A tyrosine set among arginines gives this site its character: a flat aromatic ring for greasy side chains to cover, ringed by positive charge that calls for acids. It lies on a helical surface of DisA, the DNA integrity scanning protein, here from Actinomycetota. Nearby the surface changes, with a few glutamates, a second tyrosine and a small hydrophobic patch containing a proline. The binder is a 75-residue minibinder that meets the target with two helices.

Target, DisA: MQIIALYVNGLRHVLEGSEKVLARANQALATLERYRSRLDQVTSSLSALEIEAMVTVRDVAVTLQRQEMVRRISEEISQYVLELGEDGRLLSLQLDELTVGRGPGSDVIIRDYAGPNASAEDIDGAVSALLSLGPTELIDLSKIAGIIGFAGGVETLDAVVQPRGYRLLSGLKAVPKAVADRLVDHFGGLQFLMAATIDDLMTVDGIGDQRARTVREGLSRMAEASLLDRFL
Starting binder: MSKKKKSKKEILKKLKKIYMQYMTHILFPLVEVHDIIEEGGSSEDYKKAIKRLKEVIKNLEFIIEDIEELIEDLE

Computed backbone of the complex, before any changes:
Amino acid sequence: MQIIALYVNGLRHVLEGSEKVLARANQALATLERYRSRLDQVTSSLSALEIEAMVTVRDVAVTLQRQEMVRRISEEISQYVLELGEDGRLLSLQLDELTVGRGPGSDVIIRDYAGPNASAEDIDGAVSALLSLGPTELIDLSKIAGIIGFAGGVETLDAVVQPRGYRLLSGLKAVPKAVADRLVDHFGGLQFLMAATIDDLMTVDGIGDQRARTVREGLSRMAEASLLDRFL
Amino acid sequence: MSKKKKSKKEILKKLKKIYMQYMTHILFPLVEVHDIIEEGGSSEDYKKAIKRLKEVIKNLEFIIEDIEELIEDLE
């Protein structure tokens, strides 16, 4: 009786432990879903503002902040998956559903707003600084702005900035990434790319008439989509 | 459970877990509440803020318990 009672009591303790971890994991999943949804909203707003040439440092910093928040919530859930072992299989699938195929990361946004002479090492350094922020630093938009080169007071957050265009051109799936990067490097700014004619596009190495028309059509669709969002 | 001190590595693991819980379940929901108050305009928005605050209060109690366990491990 005592051996059986101790075994049953020990088993009960293990089951209760797993239930508590699962409850915390489900709470973190709900948080991740909300933050994922907000990240999608701020990313869409950033894209619209980029096309309209109305981006502020604040808009960039908010997007980077929300990307890092989503990454950290996802990391918490990953720890629960490891802790749960086999019991974490469903949790792992749910985490994958919320994180797979969500588009370019913080490095592409940082690349877009880094100065024209920023090296790959400079961009990697900024990404590492963002990943290393303590929680109270992460909620400070001025700290994030400083990481991407906009150090200063609160008024710096309201400064207008222009993207190079790497992030939005990566969305043109019919265009190879190397070609998209050459376009961005050639024109030097998204506003110049948006204004480019077929003839302008064809001056770029590796872009013939067909590819230039594909690019022009993609850019025009981005502008039309942004106009519709403005009236909604 | 009575006698062996936790190693420094085990203590640091537990502290990192508490810090992650604090970030995700206290700080991030408080940012949500701040955003709702700044940008909200409906009673539904403010009901969401109350819900988040009640969740934060409950999560603070859990973090206190986790810190109390950490104190026992140090003593």

The structures here are models and the binding effects are read from them, so every outcome below is a prediction, not a measurement.

The distinctive tyrosine is the target's Y35. In the starting design, binder F28, on helix 1, covered it along with target M69, I73 and L138, while binder E32 paired with target R34. Farther along helix 1, binder Y19, M23 and L27 rested on target P135. Helix 2 added D66, in a salt bridge with target R24. Each variant below changed one or two residues of the current best design, the parent.

The first variant carried F28Y, in the middle of helix 1. Its predicted affinity was lower than the parent's, so F28 stayed. The phenylalanine had been packed against target Y35, M69, I73 and L138. The tyrosine kept Y35 and M69, touched I139, and hydrogen-bonded to the backbone of P135, but it lost I73 and L138. The added hydroxyl probably suited this greasy pocket poorly.

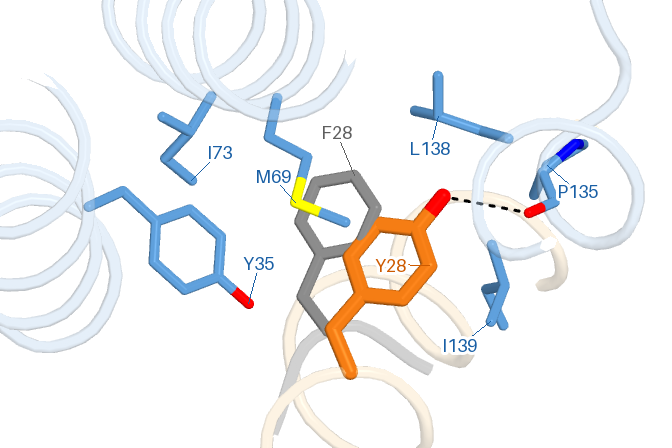
Close-up of F28Y with target residues Y35, M69, I73, P135, L138 and I139; the old side chain is gray, the new one orange and the target's residues blue. Throughout, dashed lines are the polar contacts of just the one model drawn; a bond that most other predictions lack is treated as absent in the text.

The second variant paired L27A on helix 1 with N59D on helix 2. Predicted binding was reduced, and neither swap was kept. L27 had packed against target P135, whereas the alanine only grazed I139. N59 had hydrogen-bonded to target Q27, and the aspartate did little more than brush it. Both positions lost contact, so the drop cannot be assigned to either one.

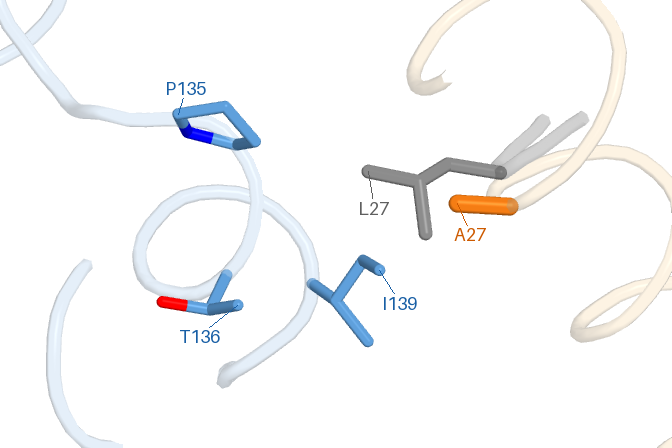
Close-up of L27A with target residues P135, T136 and I139.

Next came V31I, also on helix 1, a swap that adds a single carbon. It was inferior to the parent by the score, and the valine remained. Both side chains packed against target I139, and the variant even showed a new salt bridge between binder E69 and target K20. The contacts do not explain the predicted loss.

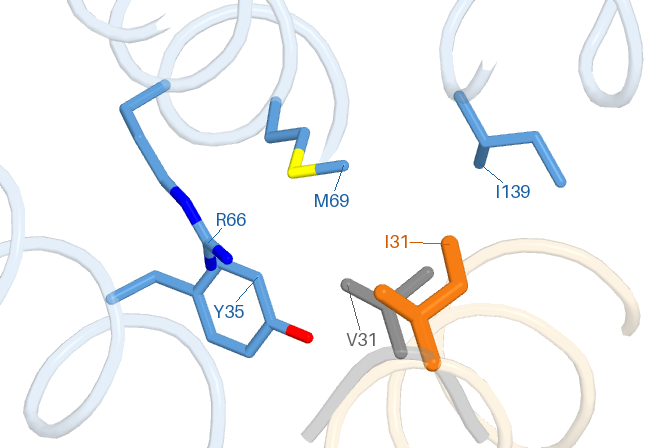
Close-up of V31I with target residues Y35, R66, M69 and I139.

A further variant combined F28Y with E39Q, near the end of helix 1. The predicted effect was negative, and the parent was unchanged. The tyrosine made the same contacts as when it was tried alone, again without I73 and L138. E39 had only skimmed target R38, and the glutamine made no lasting contact. Because F28Y was also predicted to be harmful by itself, it may account for much of the result, but the share due to E39Q is unknown.

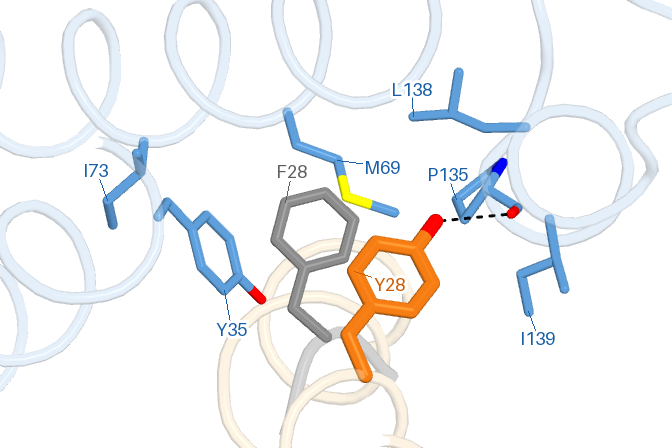
Close-up of F28Y, from the variant that also carried E39Q, with target residues Y35, M69, I73, P135, L138 and I139.

K16E and H25P, both on helix 1, were then tried together. Predicted affinity was much lower, and both were dropped. K16 had no steady partner on the target, while H25 had packed against Q27 and A28 and hydrogen-bonded to E76. In the variant, neither new side chain could be placed reliably. Proline is a well-known helix breaker, which probably contributed, though the pair was never separated.

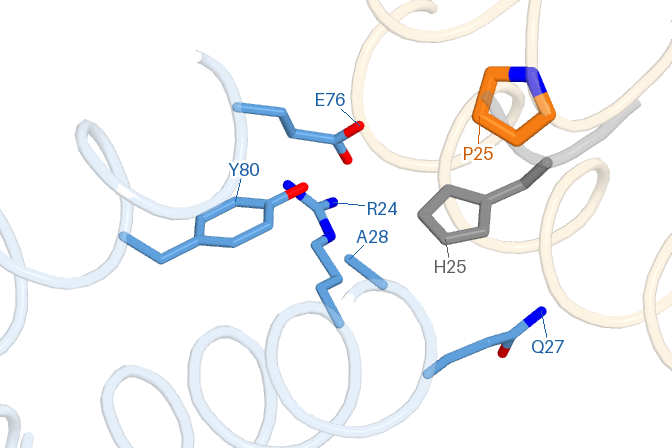
Close-up of H25P with target residues R24, Q27, A28, E76 and Y80.

On helix 2, R52K exchanged one positive side chain for another. Predicted binding was reduced, so the arginine stayed. R52 had packed against target R34 despite their like charges; the lysine kept the unfavorable charge but lost the packing. New salt bridges from binder E32 to target R66 and from binder E55 to target R34 did not make up for it. Arginine's larger, flatter end group was probably the better cover.

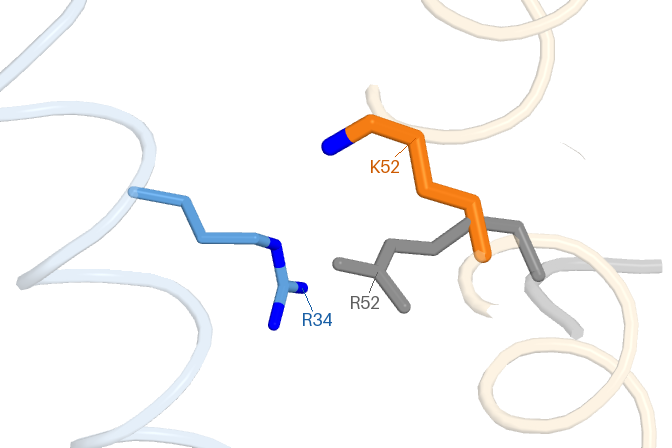
Close-up of R52K with target residue R34.

L27M tested another hydrophobic residue at the position where alanine had appeared. This variant, too, ranked below the parent, and leucine was retained. Both side chains packed against target P135, and binder Q21 gained a hydrogen bond to target R24. Nothing in these contacts accounts for the predicted loss.

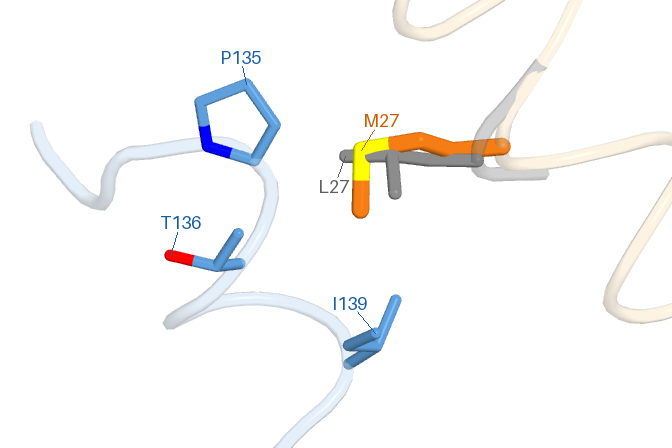
Close-up of L27M with target residues P135, T136 and I139.

Q21A shortened a polar side chain on helix 1. Predicted binding was essentially unchanged, and the parent kept its glutamine. That glutamine had hydrogen-bonded to target Y80, while the alanine merely grazed E76. Binder H25, however, took up a hydrogen bond to Y80 and packed against R24, which may have offset the loss.

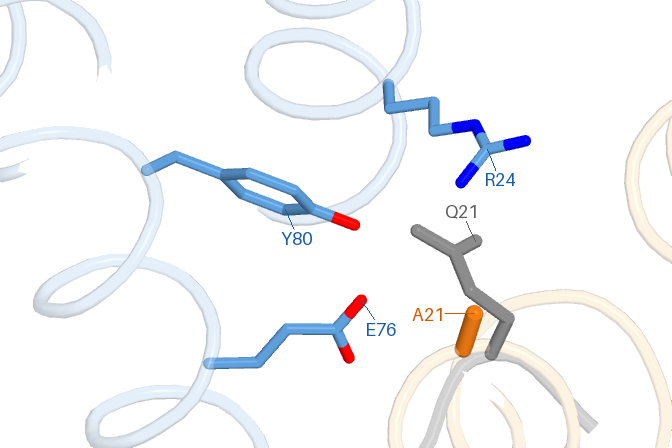
Close-up of Q21A with target residues R24, E76 and Y80.

E32I put a greasy side chain in place of an acid on helix 1. It was predicted to be strongly harmful, and E32 stayed. The glutamate had formed a salt bridge with target R34 and both packed against and hydrogen-bonded to Y35. The isoleucine had no dependable placement. It cannot answer the arginine's positive charge, which is the likeliest reason for the large drop.

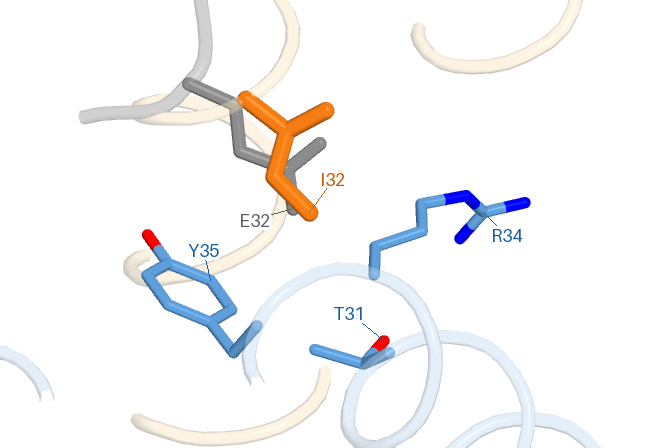
Close-up of E32I with target residues T31, R34 and Y35.

Another variant joined K17H on helix 1 to N59L on helix 2. Its predicted affinity was lower, and neither change was adopted. K17 had formed a salt bridge with target E83; the histidine packed against Y80 instead. N59 had hydrogen-bonded to target Q27, and the leucine packed against it. Losing the charge pair with E83 may have mattered, but the two swaps were not tested apart.

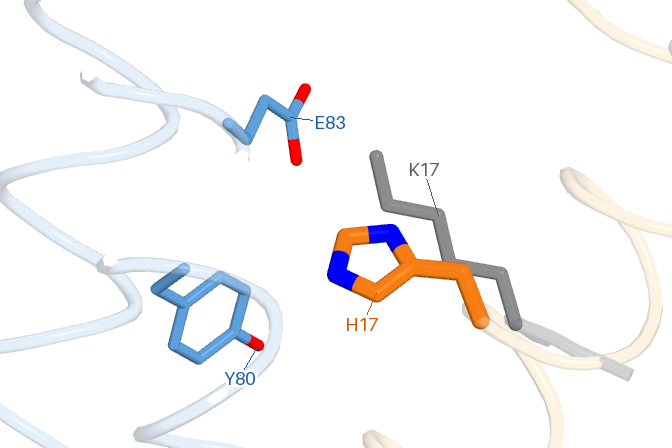
Close-up of K17H with target residues Y80 and E83.

Q21M on helix 1 was combined with F62W on helix 2. Predicted binding was improved, and the design with both swaps became the new parent. The methionine gave up the hydrogen bond to target Y80 and packed against R24. F62 had scarcely met R24, whereas the tryptophan packed against A23, R24 and Q27, with its backbone hydrogen-bonded to R24. The larger aromatic surface probably helped, although the contribution of each swap remains open.

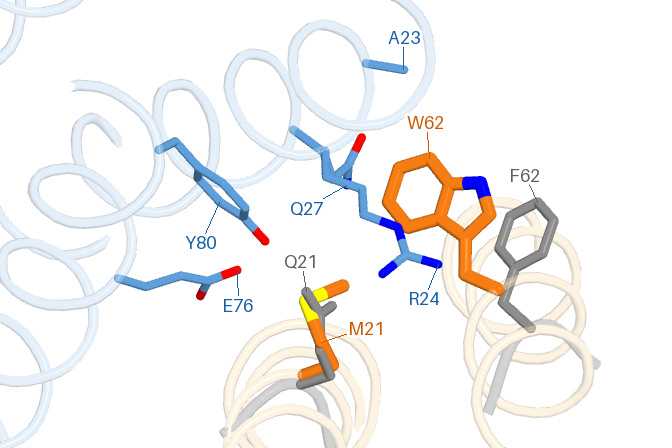
Close-up of Q21M and F62W with target residues A23, R24, Q27, E76 and Y80.

M23Q, on helix 1, was measured against this new parent. It was predicted to be harmless, with no real gain, so methionine stayed. Both side chains packed against target R72 and P135, and the glutamine added a hydrogen bond to R72. That polar contact may simply have balanced the loss of greasy surface.

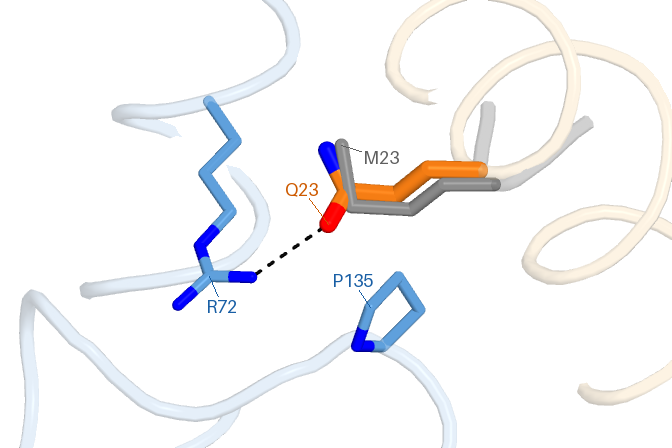
Close-up of M23Q with target residues R72 and P135.

Y19F and H25F placed two phenylalanines on helix 1. The predicted effect was close to nil, and the parent stood. At position 19 the contact with target P135 disappeared. At position 25 the hydrogen bond to E76 was lost, but the new ring packed against R24 as well as Q27 and A28. These changes may have canceled out, though only the pair was tested.

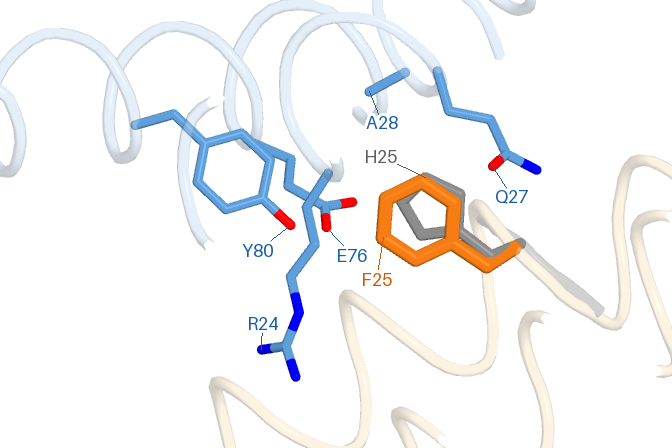
Close-up of H25F with target residues R24, Q27, A28, E76 and Y80.

E65D shortened an acid on helix 2. By the score it was level with the parent, and the glutamate was kept. E65 had formed a salt bridge with target K20; the aspartate had no steady partner, and neighboring D66 lost its own bridge to K20. This region apparently tolerated the loss of those charge pairs.

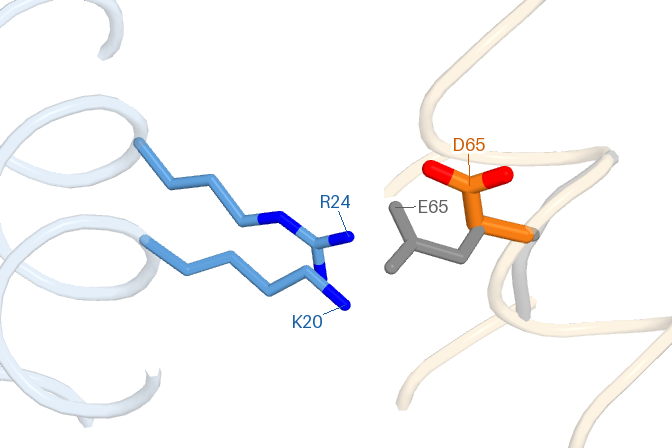
Close-up of E65D with target residues K20 and R24.

With T24R, a small side chain on helix 1 became long and positively charged. Predicted affinity was far lower, and threonine remained. T24 had packed against target I73 and E76 and hydrogen-bonded to E76. The arginine could not be positioned with confidence. Its charge should have suited E76, so its bulk is the likelier problem.

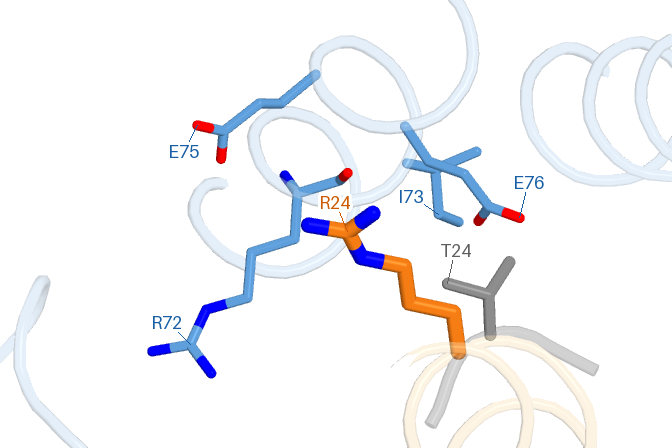
Close-up of T24R with target residues R72, I73, E75 and E76.

M20R made a similar change of charge four residues earlier on the same helix. It was superior by the score and became the new parent. The methionine had only packed against target E76, while the arginine formed a salt bridge with it and packed against Q79. Binder H25 shifted its hydrogen bond from E76 to Y80. Pairing positive with negative charge is the probable source of the gain.

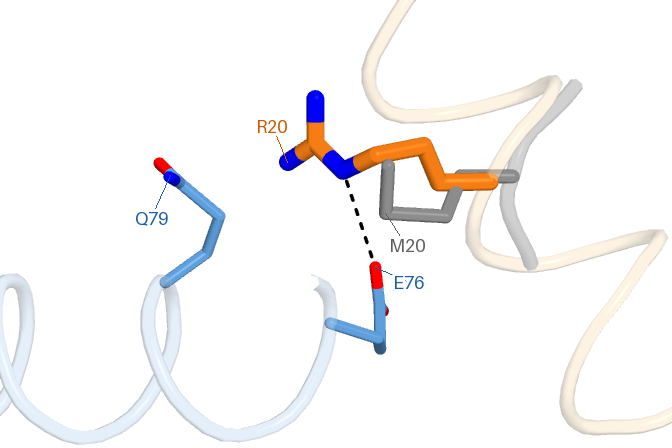
Close-up of M20R with target residues E76 and Q79.

D66E lengthened an acid on helix 2. Predicted binding was improved, and the swap was carried forward. Both the aspartate and the glutamate formed a salt bridge with target R24, so the listed contacts do not show where the gain arose.

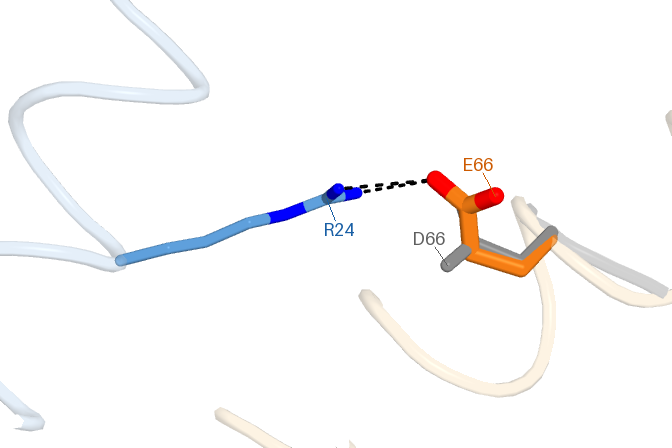
Close-up of D66E with target residue R24.

That last variant was the best overall. It carries M20R, Q21M, F62W and D66E, and its predicted affinity is far higher than the starting design's.

Final binder: MSKKKKSKKEILKKLKKIYRMYMTHILFPLVEVHDIIEEGGSSEDYKKAIKRLKEVIKNLEWIIEEIEELIEDLE

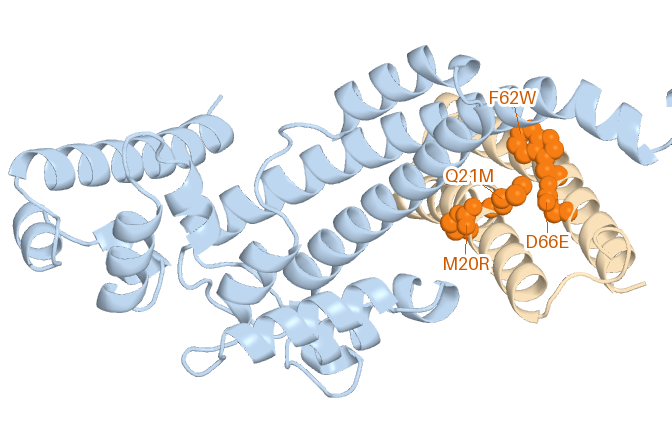
The whole final complex, with the target in pale blue, the binder in pale orange, and the side chains that differ from the start as orange spheres.

The predictions favor a binder that matches this surface patch by patch. Around target Y35, M69, I73 and L138, position 28 wants phenylalanine; tyrosine was worse both times it appeared. Beside it, position 32 needs an acid for R34, and a greasy residue there is best avoided. Position 24 should stay small, since arginine was strongly disfavored.

Toward target P135 and I139, leucine at 27 and valine at 31 were the best residues tried, though the contacts do not say why. Position 23 is more forgiving, accepting methionine or glutamine.

Near target E76, position 20 favors arginine. Against R24, a broad aromatic at 62 and methionine at 21 are favored as a pair, without proof that each helps. Alanine at 21 was neutral in the starting design, so the original hydrogen bond there seems dispensable. On helix 2, glutamate is preferred at 66, while 65 tolerates either acid. Arginine at 52 is favored over lysine, even facing R34.

Some positions remain unsettled. Changes at 16, 17, 19, 25, 39 and 59 were tried only in pairs, so they support no firm rule, though proline within helix 1 is a sensible thing to avoid.